# Refining a minibinder against a bacteriophage CI repressor

Target, a bacteriophage CI repressor from Alphaproteobacteria: MTVDEQKNTEWGLPSRLTFIKGDESTRSFANRIGVKDSSLRSVLKGTRPSIDFVIAVAEGANVSLEWLATGAGRPYGNKPEEKAPKHINRELFDMIAECVERVHSELKVQLSAGGVSATVIDYHDMVFEMASMDAPIEEYASLMPWVEYMVRKEAEYHLLCQQSKD

Starting binder, 72 residues: ESLLQRVLDEYPDFLVAFFDSVDDDDDDEEFDALFARAAAALGDVSDETLELIRRINRVFVRNRRRIRRRLR

Backbone model:
């Protein structure tokens, strides 16, 4: 299997549509989100869609229009979150960033700078969710062995997924 | 020392084992059923402690899902 064949299925609008459709049949998915089955099948084959089609898919599947159209951002970034606004603790962020970079270096995991930053933010948010918002910084620091455990497990999982693709 | 810290220190083997047993595709109802069965192995644990163990594992699983979806 060539890199070009893999990229064709993983990039662009047909790949993003396949991602949000999952294992649902094409007819069922089209009906659920309110688009014509024939239009959906044509776009999955590579036909350039109308802007109205892209908007209808984004609205019907509740995904970001920007992500669907361009691949930028996240597909499910528009969920209402009624939780308190998130704050960045710089010391915690730096501890997690050091941990992620060290573990990835040890295991030879390569992510883009954006991928590393997003991962560090996810773990920072996890720590905030576990500890109270008013917990002392020492409690956040005491969670670092658990953060490192998870960072290592996920880096190892990433490598296994890489091997199975090859 | 907070309750969170005590639970993390006292139940590390359960937390790890349960976290590893949860399928990323399990919904909240499946998670709760699996947790109830696994928690029986903890013996006589207060309801407060049990709820914190459950919350910790739920946070861990949700974070793992987020990371794996992005790093695909």
């Amino acid at each position: 299997m060539t890199v070009d064949e893999q990229k064709n299925t993983e990039w662009g609008l047909p790949s993003r549509l396949t991602f949000i459709k999952g294992d649902e049949s094409t007819r069922s998915f089209a009906n659920r989100i309110g688009v014509k089955d024939s239009s959906l099948r044509s776009v999955l084959k590579g036909t350039r869609p109308s802007i109205d089609f892209v908007i209808a898919v984004a609205e019907g599947a509740n995904v970001s229009l920007e992500w669907l159209a361009t691949g930028a951002g996240r597909p499910y970034g528009n969920k209402p979150e009624e939780k308190a606004p998130k704050h960045i603790n710089r010391e915690l962020f730096d501890m997690i960033a050091e941990c992620v970079e060290r573990v990835h270096s040890e295991l030879k995991v390569q992510l883009s700078a954006g991928g590393v930053s997003a991962t560090v933010i996810d773990y920072h948010d996890m720590v905030f969710e576990m500890a109270s918002m008013d917990a002392p910084i020492e409690e956040y620091a005491s969670l670092m062995p658990w953060v490192e455990y998870m960072v290592r497990k996920e880096a190892e999982y990433h490598l296994l997924c890489q091997q199975s693709k090859d | 020392e907070s309750l969170l810290q005590r639970v993390l220190d006292e139940y590390p083997d359960f937390l790890v084992a349960f976290f590893d047993s949860v399928d990323d595709d399990d919904d909240d109802e499946e998670f709760d059923a699996l947790f109830a069965r696994a928690a029986a192995a903890l013996g006589d644990v207060s309801d407060e402690t049990l709820e914190l163990i459950r919350r910790i594992n739920r946070v861990f699983v949700r974070n793992r899902r987020r990371i794996r979806r992005r790093l695909r």

The site is a helical surface of the target, where Met126, Met130, Leu143, Trp146 and Met150 lie alongside charged residues such as Asp122, Lys153 and Glu154. The binder meets it with helices 1 and 3. Every residue numbered above 72 belongs to the target, and every replacement is in the binder.

All structures and effects on binding here are a prediction model's presumably reasonable guesses, not measurements. Each candidate is built from and compared with the working design, the best so far.

## F19Y/D20E

Q: In binder helix 1, Phe19 rests on the target's Met150 and Asp20 forms a salt bridge with Lys153. What does F19Y/D20E do?

A: It brings a predicted gain and becomes the working design. Tyr19 touches Tyr149 as well as Met150, while Glu20 keeps the salt bridge and hydrogen-bonds to Tyr149. Glutamate's extra reach may help, though neither replacement is tested alone.

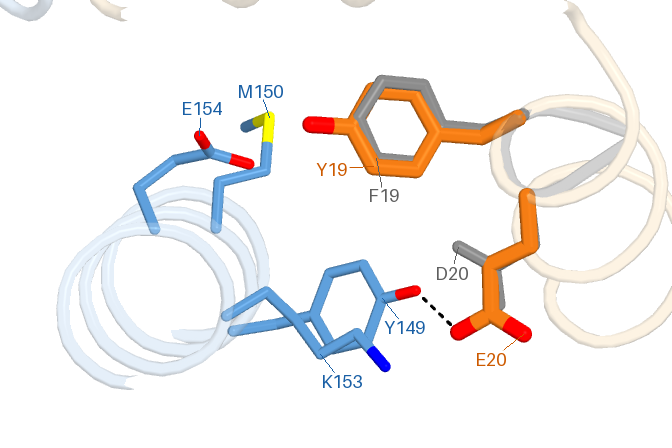
F19Y/D20E near target Tyr149, Met150, Lys153 and Glu154, with old side chains gray, new ones orange and target residues blue. In every panel, a dashed line is a polar contact in that particular model; the discussion ignores those that don't recur across predictions.

## L15D/V59I/R66K

Q: Leu15 lies against Trp146; in helix 3, Val59 meets Met126, Glu129 and Met130, and Arg66 meets Asp122. How does L15D/V59I/R66K fare?

A: The predicted loss is large. Ile59 keeps the same partners and Lys66 forms a salt bridge with Asp122, but the binder shifts. Asp15 now sits against Trp146 and Tyr149, and shielding its charge from water is the likeliest cost.

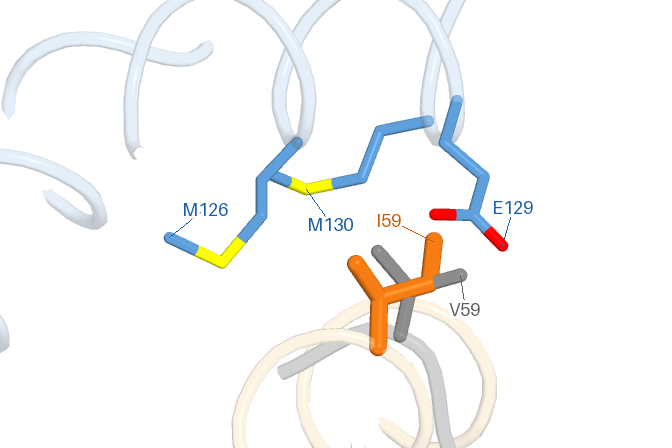
V59I beside target Met126, Glu129 and Met130.

## P12A/N63T

Q: Pro12 touches Trp146, and Asn63 touches Tyr123 and Met126. What follows from P12A/N63T?

A: The pair is expected to enhance affinity and is carried forward. The binder repositions, Ala12 stays on Trp146, and Thr63 adds Asp122 and Met150 to its neighbors. Threonine's methyl group may suit the methionines, and alanine may steady helix 1.

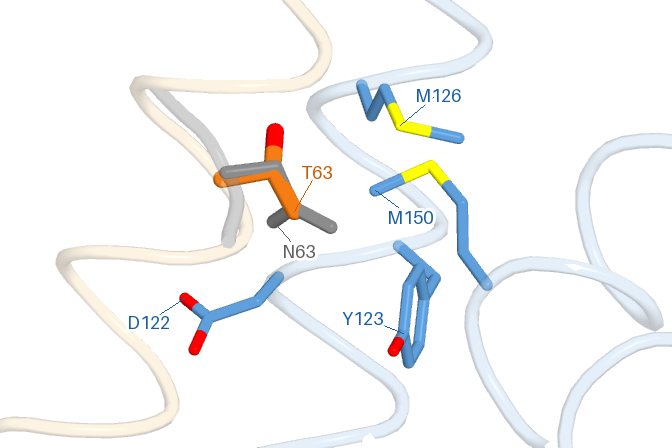
N63T among target Asp122, Tyr123, Met126 and Met150.

## L4Q/Q5D

Q: Leu4 nestles against Met130, Ala131 and Leu143, while Gln5 hydrogen-bonds to Ser142. What about L4Q/Q5D?

A: This candidate is far inferior by the score. In a shifted pose, Gln4 only grazes Leu143 and Asp5 hardly reaches Ser142. Polar glutamine is probably a poor substitute for leucine on this greasy patch.

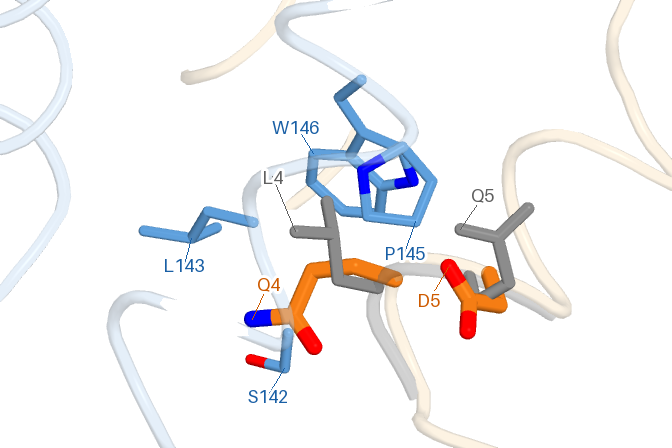
L4Q/Q5D near target Ser142, Leu143, Pro145 and Trp146.

## L8F/R68F

Q: Leu8 contacts Met130 and Trp146. Arg68 lies along Glu154 and Tyr157, forming a salt bridge with the glutamate. What happens with L8F/R68F?

A: Expected affinity falls sharply. Phe8 adds Leu143 and Phe68 keeps both neighbors, but the salt bridge disappears. Losing that charge pair may be responsible, as may the extra bulk at position 8.

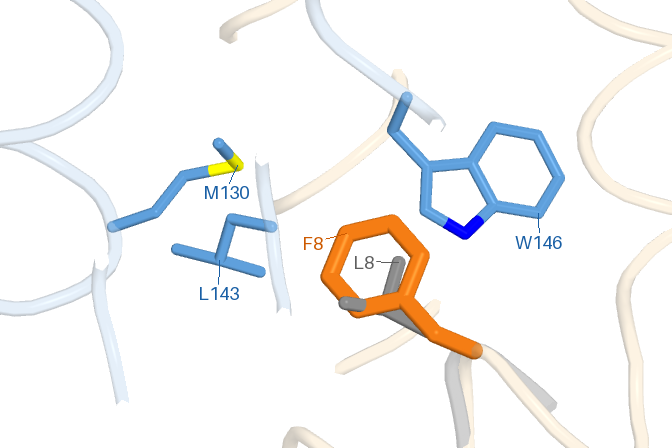
L8F beside target Met130, Leu143 and Trp146.

## L4P/V59I/T63N

Q: Leu4 covers Met130, Ala131 and Leu143; Val59 meets Met126 and Glu129; Thr63 touches Asp122, Tyr123, Met126 and Met150. Where does L4P/V59I/T63N lead?

A: It leads to a large predicted loss. Ile59 reaches Met130, but Pro4 retains only Leu143 and Asn63 only Met126. The binder moves, and Ala12 and Val16 leave Trp146. Poorer packing from both helices is a plausible cause.

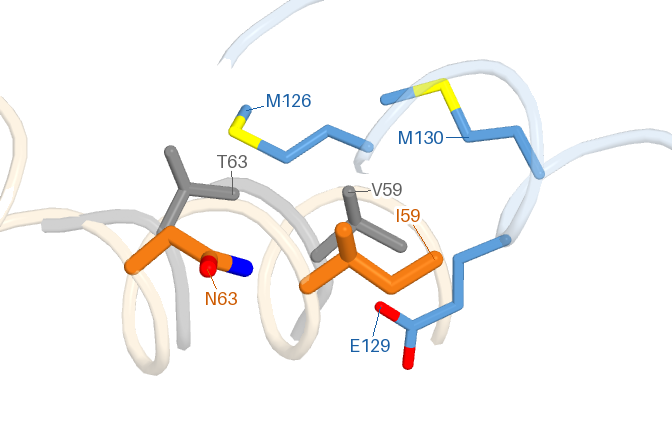
V59I/T63N near target Met126, Glu129 and Met130.

## L15W/F60L/R64V

Q: Leu15 touches Trp146, Phe60 sits among Met126, Met130, Trp146 and Met150, and Arg64 leans on Glu154. How does L15W/F60L/R64V compare?

A: By the score, it is much inferior. The pose changes, with Trp15 spreading over Trp146, Tyr149 and Met150, Leu60 keeping only Met150, and Val64 still beside Glu154. Bulky tryptophan may displace the binder while leucine leaves the central patch poorly covered.

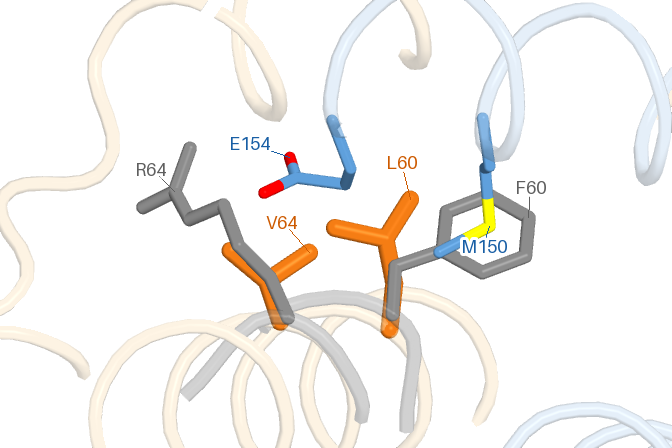
F60L/R64V near target Met150 and Glu154.

## V59L/F60H/R68L

Q: Val59 meets Met126 and Glu129, Phe60 occupies the methionine-rich center, and Arg68 pairs with Glu154. What does V59L/F60H/R68L give?

A: It is expected to reduce affinity greatly. The binder cannot be placed with confidence, so there are no new contacts to interpret. Histidine's polar ring and the removal of arginine's charge are possible culprits.

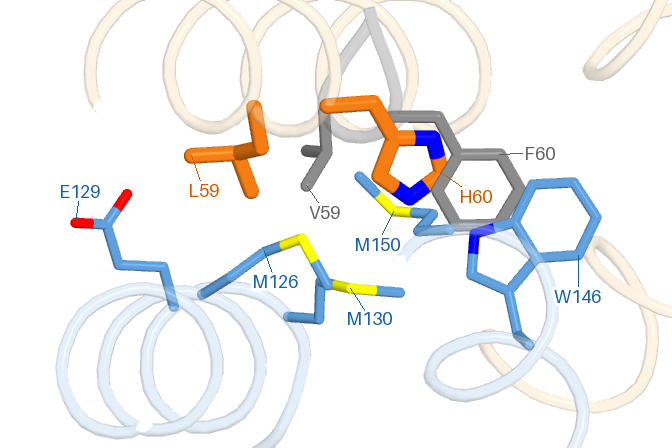
V59L/F60H with target Met126, Glu129, Met130, Trp146 and Met150.

## Y19R/R68H

Q: Tyr19 lies on Tyr149 and Met150, and Arg68 engages Glu154 and Tyr157. What is the effect of Y19R/R68H?

A: A predicted loss results. Arg19 keeps Tyr149 and forms a salt bridge with Glu154, but leaves Met150. His68 hydrogen-bonds to Glu154 and stays on Tyr157. The relocated salt bridge apparently does not compensate for the original one and the ring on Met150.

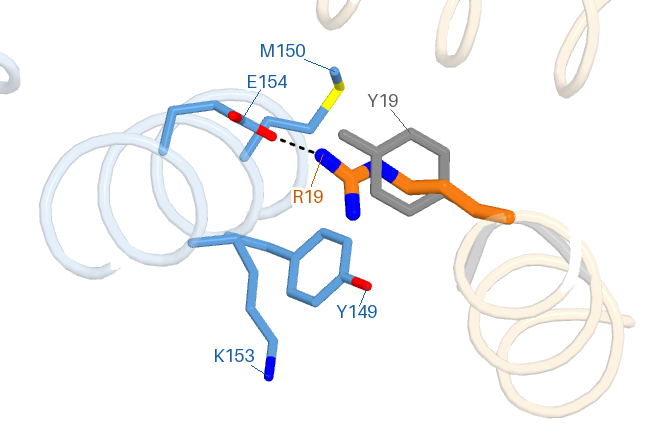
Y19R near target Tyr149, Met150, Lys153 and Glu154.

## L4F/Q5S/Y19F

Q: Leu4 touches Met130, Ala131 and Leu143, Gln5 bonds to Ser142, and Tyr19 meets Tyr149 and Met150. And with L4F/Q5S/Y19F?

A: The candidate is inferior by the score. Phe19 keeps both partners, but Phe4 loses Ala131, and Ser5 gives up the hydrogen bond and merely brushes Glu139. The cost probably lies at the start of helix 1, where shape may matter alongside hydrophobicity.

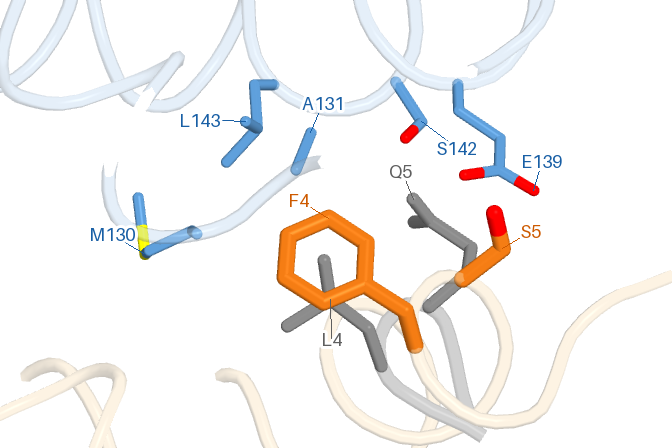
L4F/Q5S near target Met130, Ala131, Glu139, Ser142 and Leu143.

## L15I/V59I/F60M

Q: Leu15 rests on Trp146, Val59 on Met126 and Glu129, and Phe60 on Met126, Met130, Trp146 and Met150. What comes of L15I/V59I/F60M?

A: A predicted gain makes this the working design. Ile15 stays on Trp146, Ile59 adds Met130, and Met60 trades Met126 for Tyr149. These nonpolar side chains may fit better as a set. V59I also appears in two losing candidates, so its own contribution remains unclear.

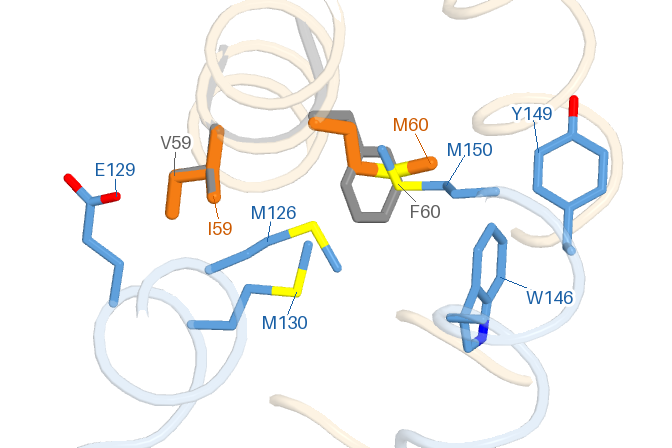
V59I/F60M among target Met126, Glu129, Met130, Trp146, Tyr149 and Met150.

## R55K/L71I

Q: Arg55 hydrogen-bonds to the backbone of Glu129, and Leu71 scarcely reaches His158. What does R55K/L71I change?

A: Expected affinity is about the same, and the working design stays. Lys55 preserves the backbone bond and Ile71 settles against His158. Both replacements conserve their chemistry, which may explain the tie.

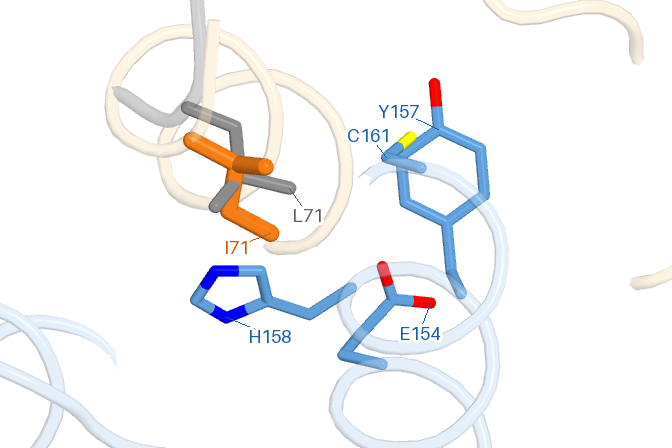
L71I near target Glu154, Tyr157, His158 and Cys161.

## R64H/R68M

Q: Arg64 and Arg68 both touch Glu154, with Arg68 supplying the salt bridge and also meeting Tyr157. How does R64H/R68M do?

A: It is expected to reduce affinity. His64 and Tyr19 hydrogen-bond to Glu154, while Met68 keeps only Tyr157. Hydrogen bonds seem an inadequate substitute for positive charge beside this glutamate.

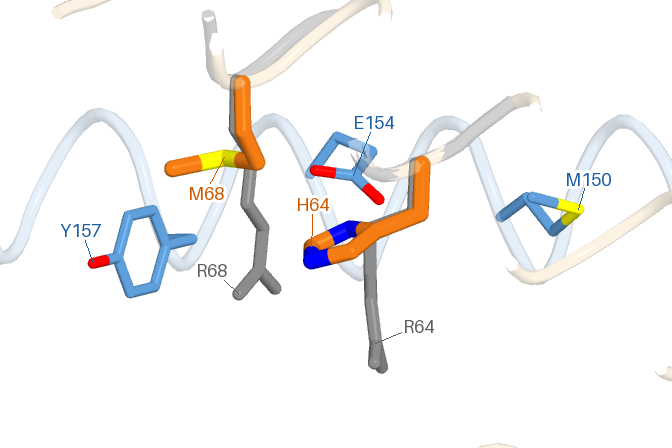
R64H/R68M near target Met150, Glu154 and Tyr157.

## M60R/I67L

Q: Met60 contacts Met130, Trp146, Tyr149 and Met150, and Ile67 contacts Asp122 and Tyr123. What happens on making M60R/I67L?

A: The score is essentially level, so neither replacement is kept. Arg60 retains Trp146 and Met150, and Leu67 adds Thr119. Arginine's long hydrocarbon stem may partly stand in for methionine, or Leu67 may offset a cost.

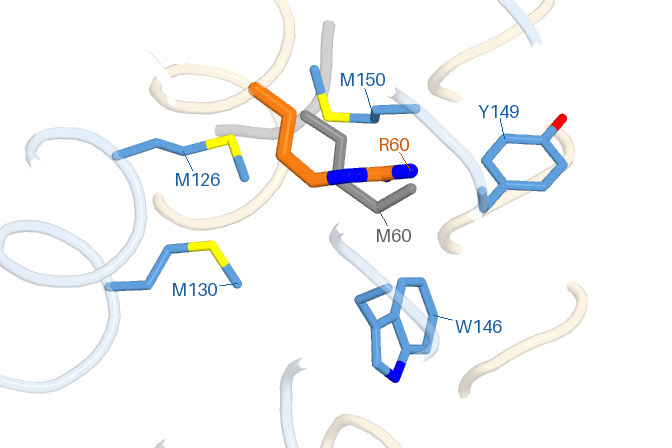
M60R among target Met126, Met130, Trp146, Tyr149 and Met150.

## Y19F/L71R

Q: Tyr19 lies against Tyr149 and Met150, while Leu71 just skims His158. Where does Y19F/L71R land?

A: There is no clear predicted gain or loss, and the working design stands. Phe19 keeps the same partners, suggesting that the ring matters more than the hydroxyl. Arg71 meets His158 and bonds to the backbone of Glu154, contacts perhaps too peripheral to count.

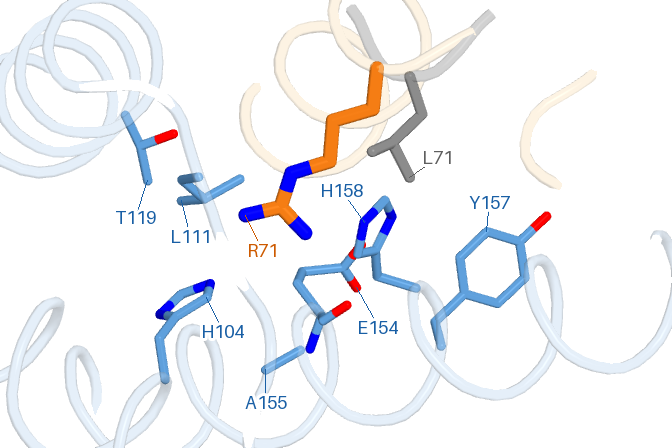
L71R near target Glu154, Ala155, Tyr157 and His158.

## L8M/I67T

Q: Leu8 now touches only Trp146, and Ile67 lies on Asp122 and Tyr123. What does L8M/I67T bring?

A: Predicted affinity hardly moves, and the pair is set aside. Met8 adds Met130 and Leu143, while Thr67 exchanges its packing for a hydrogen bond to Asp122. The effects may cancel, or both positions may tolerate these replacements.

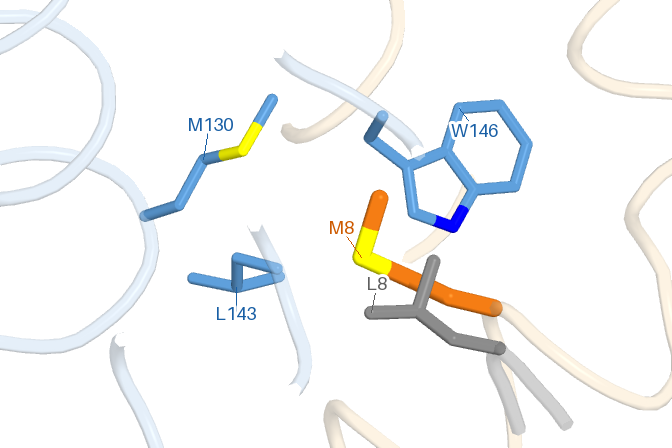
L8M beside target Met130, Leu143 and Trp146.

## L8Y/E20W/R55M

Q: Leu8 touches Trp146, Glu20 bonds to Tyr149 and pairs with Lys153, and Arg55 bonds to the backbone of Glu129. What is the result of L8Y/E20W/R55M?

A: The result is a large predicted loss. Tyr8 stays on Trp146. Trp20 still bonds to Tyr149 but can only lean on Lys153, and Met55 loses the backbone bond, barely reaching Met130. The missing polar interactions probably hurt, and the ring at position 8 may too.

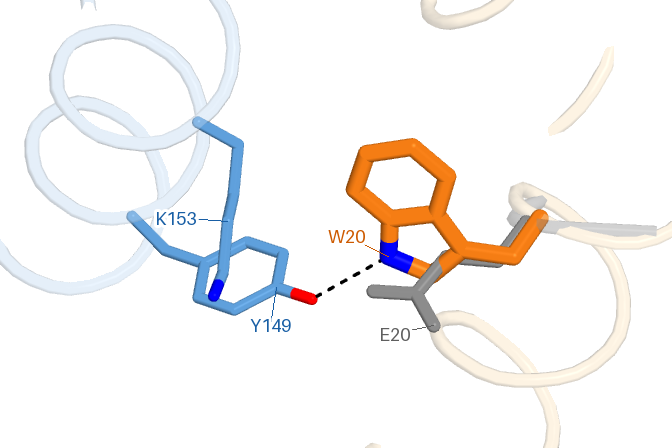
E20W beside target Tyr149 and Lys153.

## The final design

The best design overall carries P12A/L15I/F19Y/D20E/V59I/F60M/N63T. It is far superior to the starting binder by the score, and its interface is predicted with confidence.

Final binder: ESLLQRVLDEYADFIVAFYESVDDDDDDEEFDALFARAAAALGDVSDETLELIRRINRIMVRTRRRIRRRLR

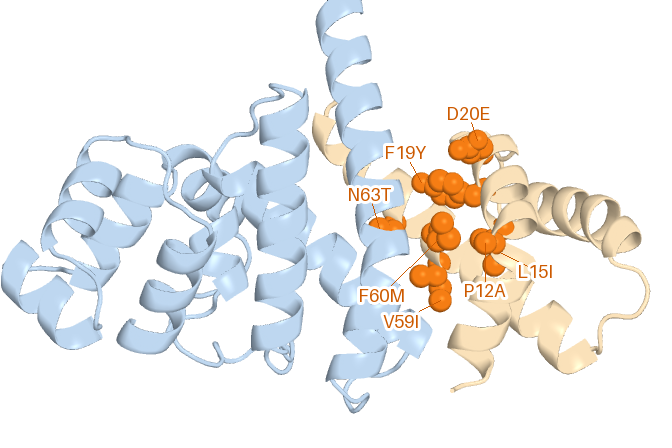
The final complex, target pale blue and binder pale orange, with side chains that differ from the start as orange spheres.

## What this target wants

The predictions favor a nonpolar center with matched charges around it, though every candidate combines replacements, so each preference is an inference.

In binder helix 1, they favor leucine at position 4 against the target's Met130, Ala131 and Leu143. Nonaromatic, nonpolar side chains at 8, 12, 15 and 16 cover Trp146. Position 19 suits tyrosine or phenylalanine over Tyr149 and Met150, and glutamate at 20 serves both Tyr149 and Lys153.

In helix 3, they favor Ile59, Met60 and Thr63 across Met126, Met130 and Met150, with Arg68 paired with Glu154 and a hydrogen-bond donor at 55 facing the backbone of Glu129. Positions 67 and 71 appear permissive, and even position 60 accepts arginine when accompanied by Leu67.

The predictions disfavor candidates that replace Leu4 or Arg68, put a ring at 8, place aspartate or tryptophan at 15, use leucine or histidine at 60, or remove the negative charge at 20.